# Fitting a helical minibinder to an ester cyclase

The site on this ester cyclase from a Caldilineaceae bacterium poses a mixed chemical problem. Nonpolar side chains from a helix and neighbouring loops lie among exposed backbone groups and acidic residues. A binder has to cover the greasy surface without stranding polar atoms away from water.

Target sequence: MCCIELYWAAWHGHDAQALVSLYALDGVYQDPLTDKPLKGMAIGTHACTFWEALPDLRFALTETLRADGLIAVTWTLNGVCTGMWQGVPPSGRTICLPGATHFQIVQRRIRSVQSYFDVKTLLEQLDF

Starting binder, 72 residues: MDEIERALRRKGLGLLLPRVKRFFDIEDPEEKAEAAADLNELLDRVREYQKKRGGDIDELIEEIREAFRRYR

Predicted structure:
Amino acid sequence: MCCIELYWAAWHGHDAQALVSLYALDGVYQDPLTDKPLKGMAIGTHACTFWEALPDLRFALTETLRADGLIAVTWTLNGVCTGMWQGVPPSGRTICLPGATHFQIVQRRIRSVQSYFDVKTLLEQLDF
Amino acid sequence: MDEIERALRRKGLGLLLPRVKRFFDIEDPEEKAEAAADLNELLDRVREYQKKRGGDIDELIEEIREAFRRYR
């Protein structure tokens, strides 16, 4: 089973424990909304903020590039914002946010995930 | 400001940052007071939402409001 297939399945299934379990013990997650690289259950807690805002969250994957344990994926993040999102009140707006994720995989475990997206674009889509 | 930014991100409120940063950049006192009132109202909504879901951000909100009073 490919590690990144399980990664996206965990996101789409809103399964924080499954998501966290894919990381190596010292594995980290970072995106524009994180303070420092997140480890362990903090990764799951962070994902919950996305699921609360977007109950129908879906990453539509567009391009995937692989080189050994280095994987880059471009995507659009889709959903209707019906919950509070990191302090932004629910808007009822539809999100279609382009972004990318870079993975480092070592021995079938995630060593790092870095997601990239434009916060200003997200806030404009939320009408905030 | 760096402390508030890190705390907001740590508490999962990173999307509020542009409004908080904008407040500190406003020079006109009347505009600044209006922005503070709007942001305080937003923070009250966030606190109520977090309480309903078992969260507690009271300390962070007080830190932000103390910064507002200091720069009013």
């Amino acid at each position: 089973m490919c590690c990144i297939e399980l990664y996206w399945a965990a996101w789409h299934g809103h399964d924080a424990q499954a998501l966290v379990s894919l990381y190596a013990l010292d594995g980290v997650y970072q995106d524009p909304l994180t303070d420092k690289p997140l480890k362990g259950m903090a990764i799951g807690t962070h994902a919950c903020t996305f699921w609360e805002a977007l109950p129908d969250l879906r990453f539509a994957l567009t391009e995937t590039l692989r080189a050994d344990g280095l994987i880059a994926v471009t995507w659009t993040l889709n959903g209707v914002c019906t919950g509070m999102w990191q302090g932004v009140p629910p808007s009822g707006r539809t999100i279609c946010l382009p972004g990318a994720t870079h993975f480092q995989i070592v021995q079938r475990r995630i060593r790092s995930v870095q997601s990239y997206f434009d916060v200003k674009t997200l806030l404009e889509q939320l009408d905030f | 400001m760096d402390e508030i930014e890190r705390a907001l991100r740590r508490k999962g409120l990173g999307l509020l940052l542009p409004r908080v940063k904008r407040f500190f950049d406003i020079e006109d006192p009347e505009e600044k007071a209006e922005a503070a009132a709007d942001l305080n109202e937003l923070l009250d909504r966030v606190r109520e939402y977090q309480k309903k879901r078992g969260g507690d951000i009271d300390e962070l909100i007080e830190e932000i409001r103390e910064a507002f009073r200091r720069y009013r």

All structures and binding effects here are calculated estimates, which only experiments could confirm. Each mutant is made from the template, meaning the best design so far.

## 1. G12I and R45S

Binder G12, in a loop, grazes target Q86, while R45 in helix 3 rests on target P89. Computed binding drops sharply, and the model finds no reliable docking. The loop may need glycine's flexibility, or serine may be too short to cover the proline.

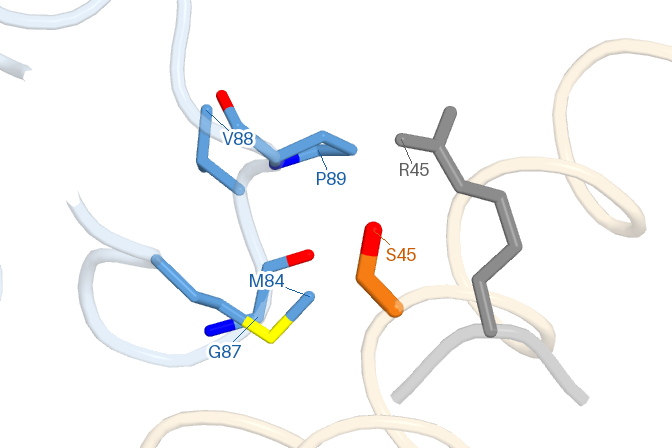
R45S with target M84, G87, V88 and P89, showing the old side chain in gray, the new in orange and target residues in blue. Each close-up shows one of several predicted models, with close polar atoms joined by dashes; the description keeps to bonds found in a majority of the models.

## 2. L15V, R19D and Y49F

In helix 2, L15 nestles among target L33, W85, Q86, V88, L122 and L123, and R19 meets target F128. Y49 in helix 3 touches target M84. The mutant is a far poorer predicted binder, with no dependable placement. Valine may underfill the leucine's pocket, though the other mutations could contribute.

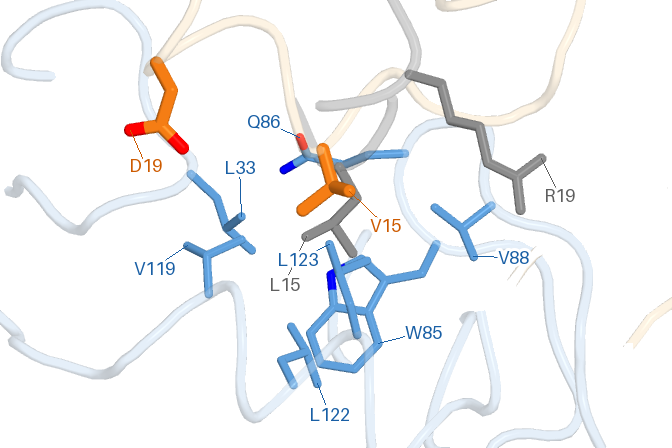
L15V and R19D with target L33, W85, V88, L122 and L123.

## 3. E34R and R45W

Both positions lie in helix 3, where E34 has no lasting target contact and R45 leans on target P89. The modelled interaction gets stronger, and this becomes the template. W45 spreads over target M84, P89 and P90, and binder L15 gains a main-chain hydrogen bond with target Q86. A flat ring plausibly suits the prolines, but R34, although it finds no partner, may share the credit.

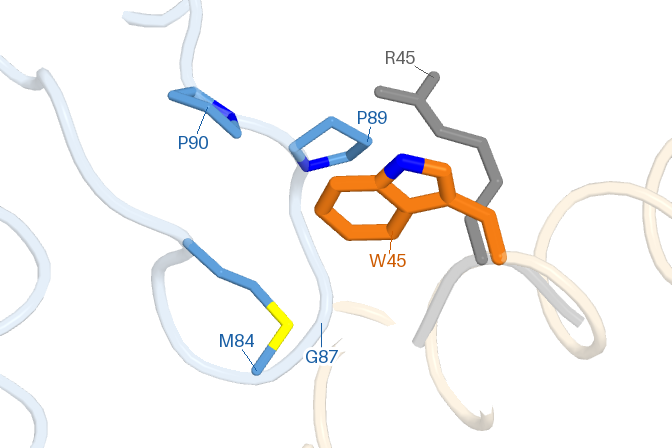
R45W with target M84, G87, P89 and P90.

## 4. L13Y, L15F and Q50Y

Loop residue L13 lies against target Q86, L15 fills its pocket, and Q50 in helix 3 brushes target M84. By the model, this mutant is much less likely to bind. No credible complex forms, perhaps because phenylalanine fits the pocket badly or tyrosine crowds the loop.

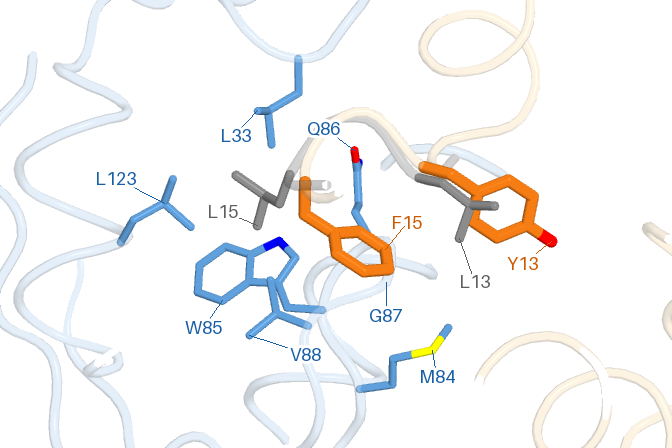
L15F and L13Y with target L33, W85, Q86 and L123.

## 5. R9M, R19F and R53N

R9 in helix 1 hydrogen-bonds to the backbone of target P32 and touches target T34 and D35. R19 meets target F128, and R53 in helix 3 pairs with target E52. The mutations are predicted to weaken binding greatly, leaving the orientation unresolved. Removing positive charge near the target's acids is a possible cause.

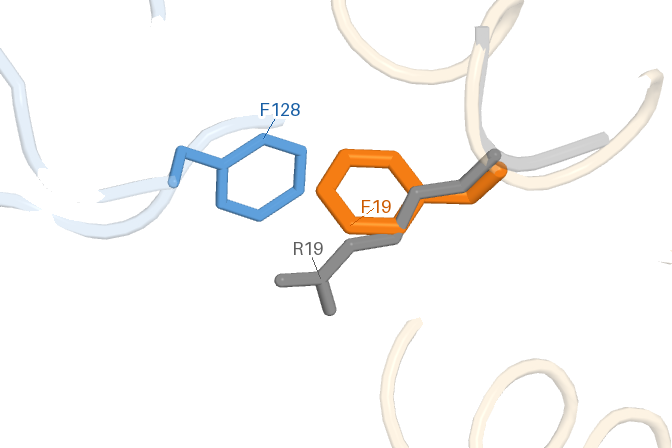
R19F with target F128.

## 6. G12T and L13S

In the binder's loop, G12 skims target Q86 and G87, and L13 rests on that glutamine. Computed binding goes far down, with no settled geometry. Both mutants that replace G12 fare badly, hinting at a backbone requirement, but losing the leucine could also explain this one.

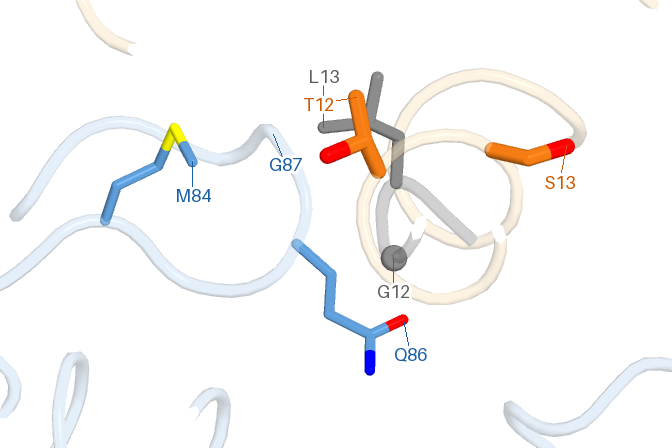
L13S and G12T with target M84, Q86 and G87.

## 7. L15S, L42V and W45L

L15 occupies the pocket, L42 in helix 3 touches target P89 and F128, and W45 covers target M84, P89 and P90. The modelled interaction gets much weaker, and docking becomes uncertain. All three side chains shrink, probably giving up too much buried nonpolar surface.

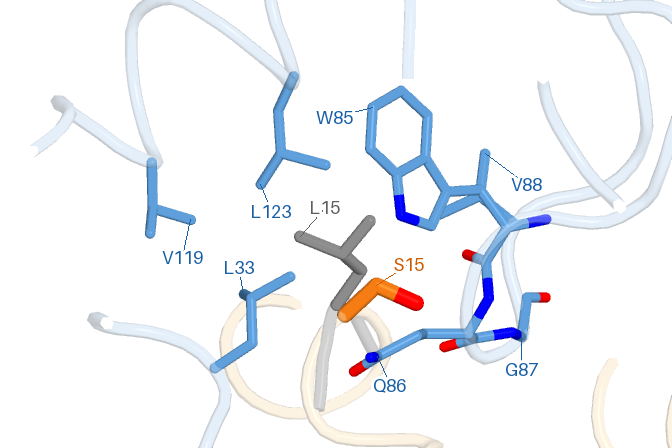
L15S with target L33, W85, V88 and L123.

## 8. L13D, L16V and R19A

L13 contacts target Q86, L16 in helix 2 contacts target G87 and F128, and R19 shares that phenylalanine. The result is a much poorer predicted binder that the model cannot place. Shorter side chains may uncover the target's ring, while aspartate would be costly to bury.

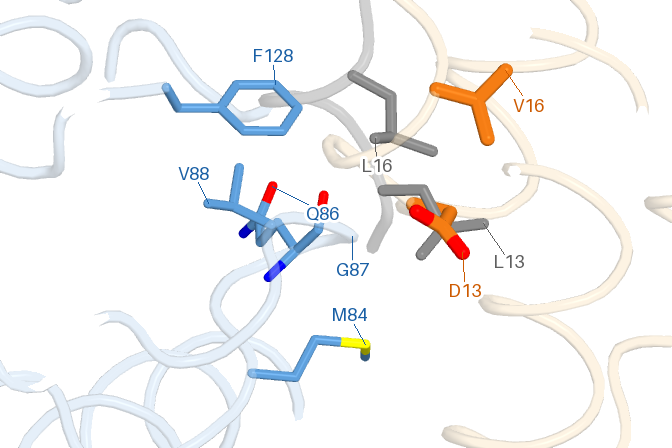
L16V and L13D with target Q86, G87 and F128.

## 9. R9L and R19T

R9 runs along target P32, T34 and D35, and R19 lies on target F128. Predicted binding falls steeply, and no trustworthy interface remains. Every mutant lacking R19 suffers, suggesting that its reach or charge matters, although it never changes alone.

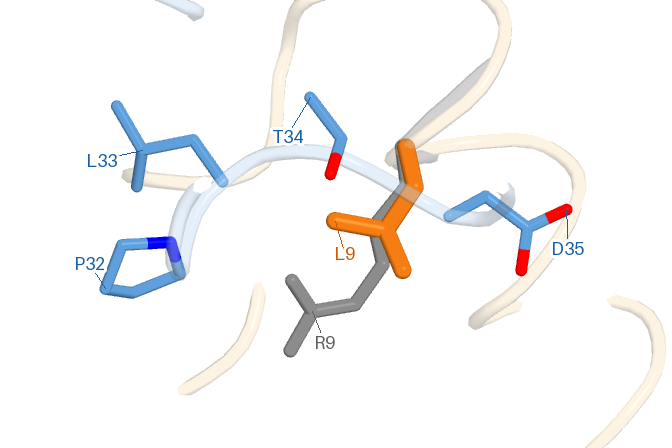
R9L with target P32, L33, T34 and D35.

## 10. R6T and Y49M

R6 in helix 1 touches target D35. In this template, Y49 lies on target M84 and hydrogen-bonds to its backbone and to target E52. The model makes binding far less likely and offers no firm arrangement. Methionine cannot replace tyrosine's ring or hydroxyl, which may account for part of the loss.

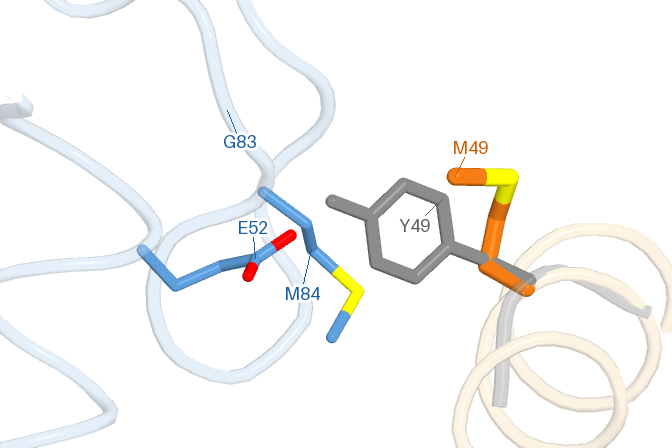
Y49M with target E52, G83 and M84.

## 11. P18A, R22F and L42K

In helix 2, P18 touches target L123 and R22 has no regular partner, while L42 in helix 3 meets target P89 and F128. Computed binding goes up substantially, and all three mutations enter the template.

F22 now lies across target V119, K120 and L123, A18 only grazes that helix, and K42 keeps the contact with target F128. Binder R6 leaves target D35, while binder R9 trades its contacts with target P32 and T34 for a salt bridge to that aspartate. Aromatic cover for the target helix is an attractive explanation, but removing proline may also steady helix 2.

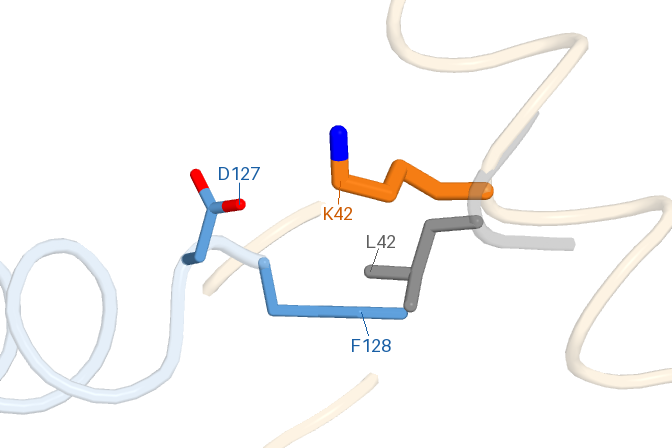
L42K with target D127 and F128.

## 12. F22Y, V46Q and Y49V

F22 covers the target helix. In helix 3, V46 touches target P89 and F128, and Y49 now spans target M84, P89 and P90. The modelled interaction weakens markedly. Y22 and Q46 hydrogen-bond to the backbones of target K120 and G87 respectively, but Y22 loses target V119, Q46 loses the valine's packing, and V49 retains only target M84. The added bonds apparently do not repay the lost nonpolar contact.

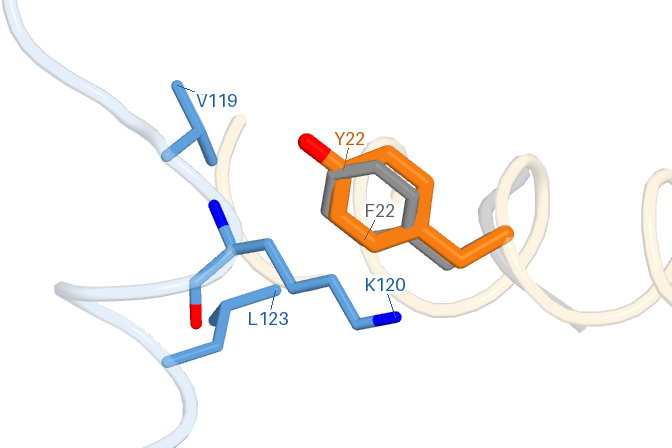
F22Y with target V119, K120 and L123.

## 13. L13M, K42D and V46I

L13 sits against target Q86 and G87, K42 against target F128, and V46 against target P89 and F128. This is a far poorer predicted binder. M13 keeps the same partners, but binder positions 16, 42 and 46 all lose target F128, and L15 loses its bond to the backbone of target Q86. Aspartate may be repelled near target D127, disturbing the packing around the ring.

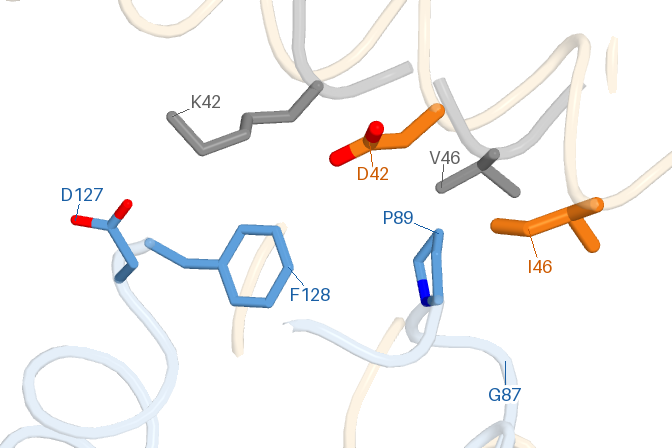
V46I and K42D with target G87, P89, D127 and F128.

## 14. F22N, W45R and Y71S

F22 contacts the target helix, W45 now touches target P89, P90, S91 and F128, and Y71 in helix 4 has no consistent target contact. Computed binding is essentially unchanged, so the template stays. N22 merely brushes target K120 and L123, while R45 hydrogen-bonds to the backbone of target D127. Either the aromatic rings matter less than their contacts suggest, or gains and losses cancel.

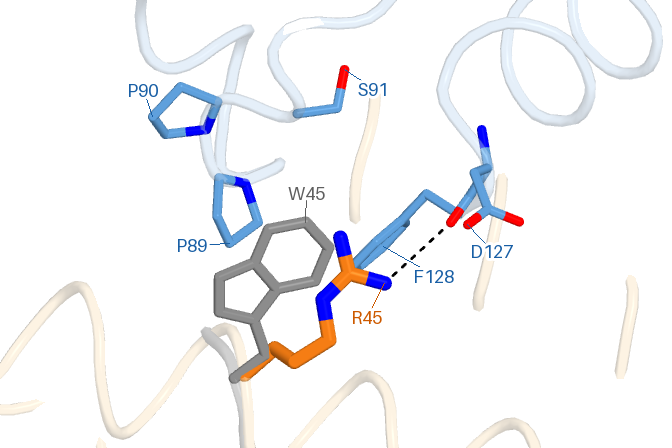
W45R with target P89, P90, S91, D127 and F128.

## 15. G14Y and L15Y

G14, at the start of helix 2, grazes target Q86, and L15 fills the pocket while its backbone bonds to that glutamine. The pair is predicted to weaken binding severely. The binder shifts: Y14 meets target L33, Y15 leaves the pocket for target Q86 and F128, and L16 loses its main-chain bond to target Q86. Tyrosine is probably too bulky at one or both positions.

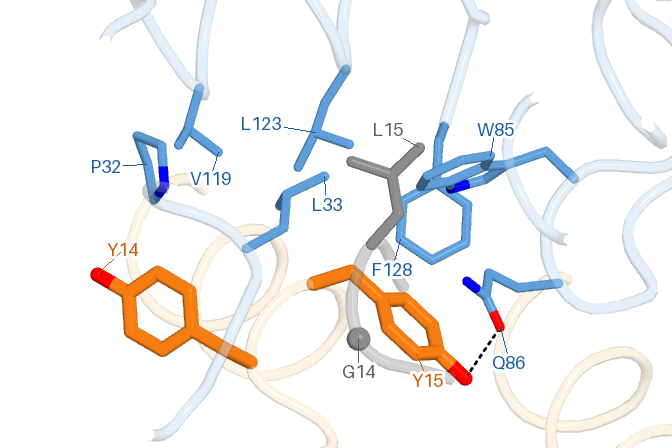
L15Y and G14Y with target L33, W85, Q86 and F128.

## 16. W45R, Q50F and R65K

W45 covers target P89, P90, S91 and F128, Q50 just reaches target M84, and R65 in helix 4 makes no persistent target contact. The mutant is a better predicted binder and becomes the template. F50 settles on target M84, R45 makes only glancing contacts, and K65 makes no steady ones. Phenylalanine against methionine is the likeliest gain, though it is not tested alone.

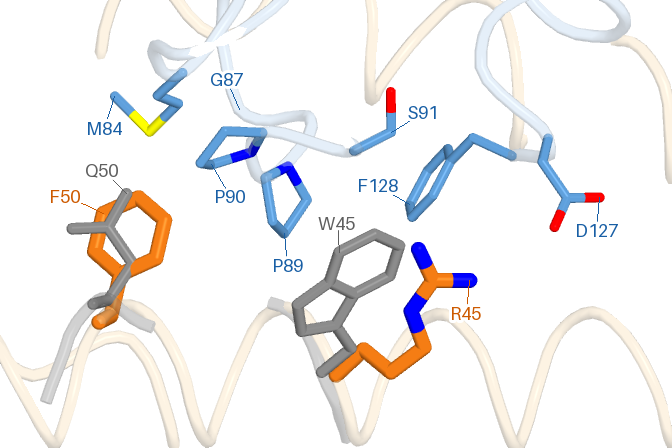
W45R and Q50F with target M84, P89, D127 and F128.

## What this target wants

Mutant 16 is the best design overall and a far better predicted binder than the start. It carries P18A, R22F, E34R, L42K, Q50F and R65K, with position 45 back to arginine.

Final sequence: MDEIERALRRKGLGLLLARVKFFFDIEDPEEKARAAADLNEKLDRVREYFKKRGGDIDELIEEIKEAFRRYR

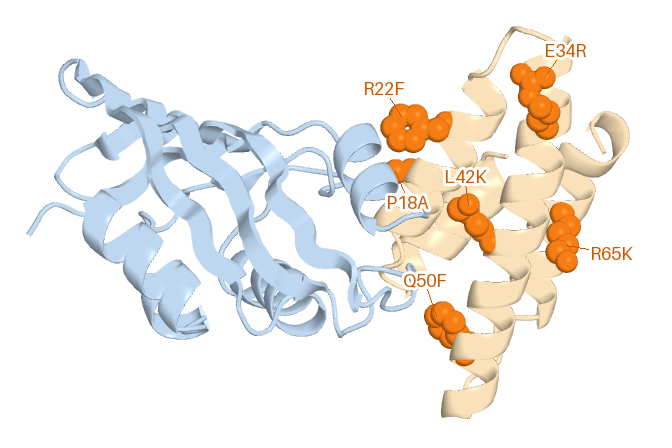
The final complex, with the target pale blue, the binder pale orange and side chains that differ from the start as orange spheres.

The predictions favor leucine at binder position 15, in the pocket lined by target L33, W85, V88, L122 and L123, with the backbones of binder L15 and L16 bonded to target Q86. Beside them, the best designs all keep binder G12, L13 and G14.

Around this centre, the model prefers nonpolar cover. Binder L16, V46 and the long side chains of R19 and K42 surround target F128. Aromatic Y49 and F50 cover target M84, with Y49 also reaching the target's prolines, and F22 lies on the target helix. Binder R9 supplies a positive charge for target D35. Binder positions 22 and 45 appear more tolerant, since polar replacements there can leave computed binding intact.

The predictions argue against resizing binder L15, replacing the nearby glycines, shortening R19, placing acids at positions 13, 19 or 42, or trading packing at 46 and 49 for polar or smaller side chains. Because the mutations always come in groups, each of these preferences remains an inference.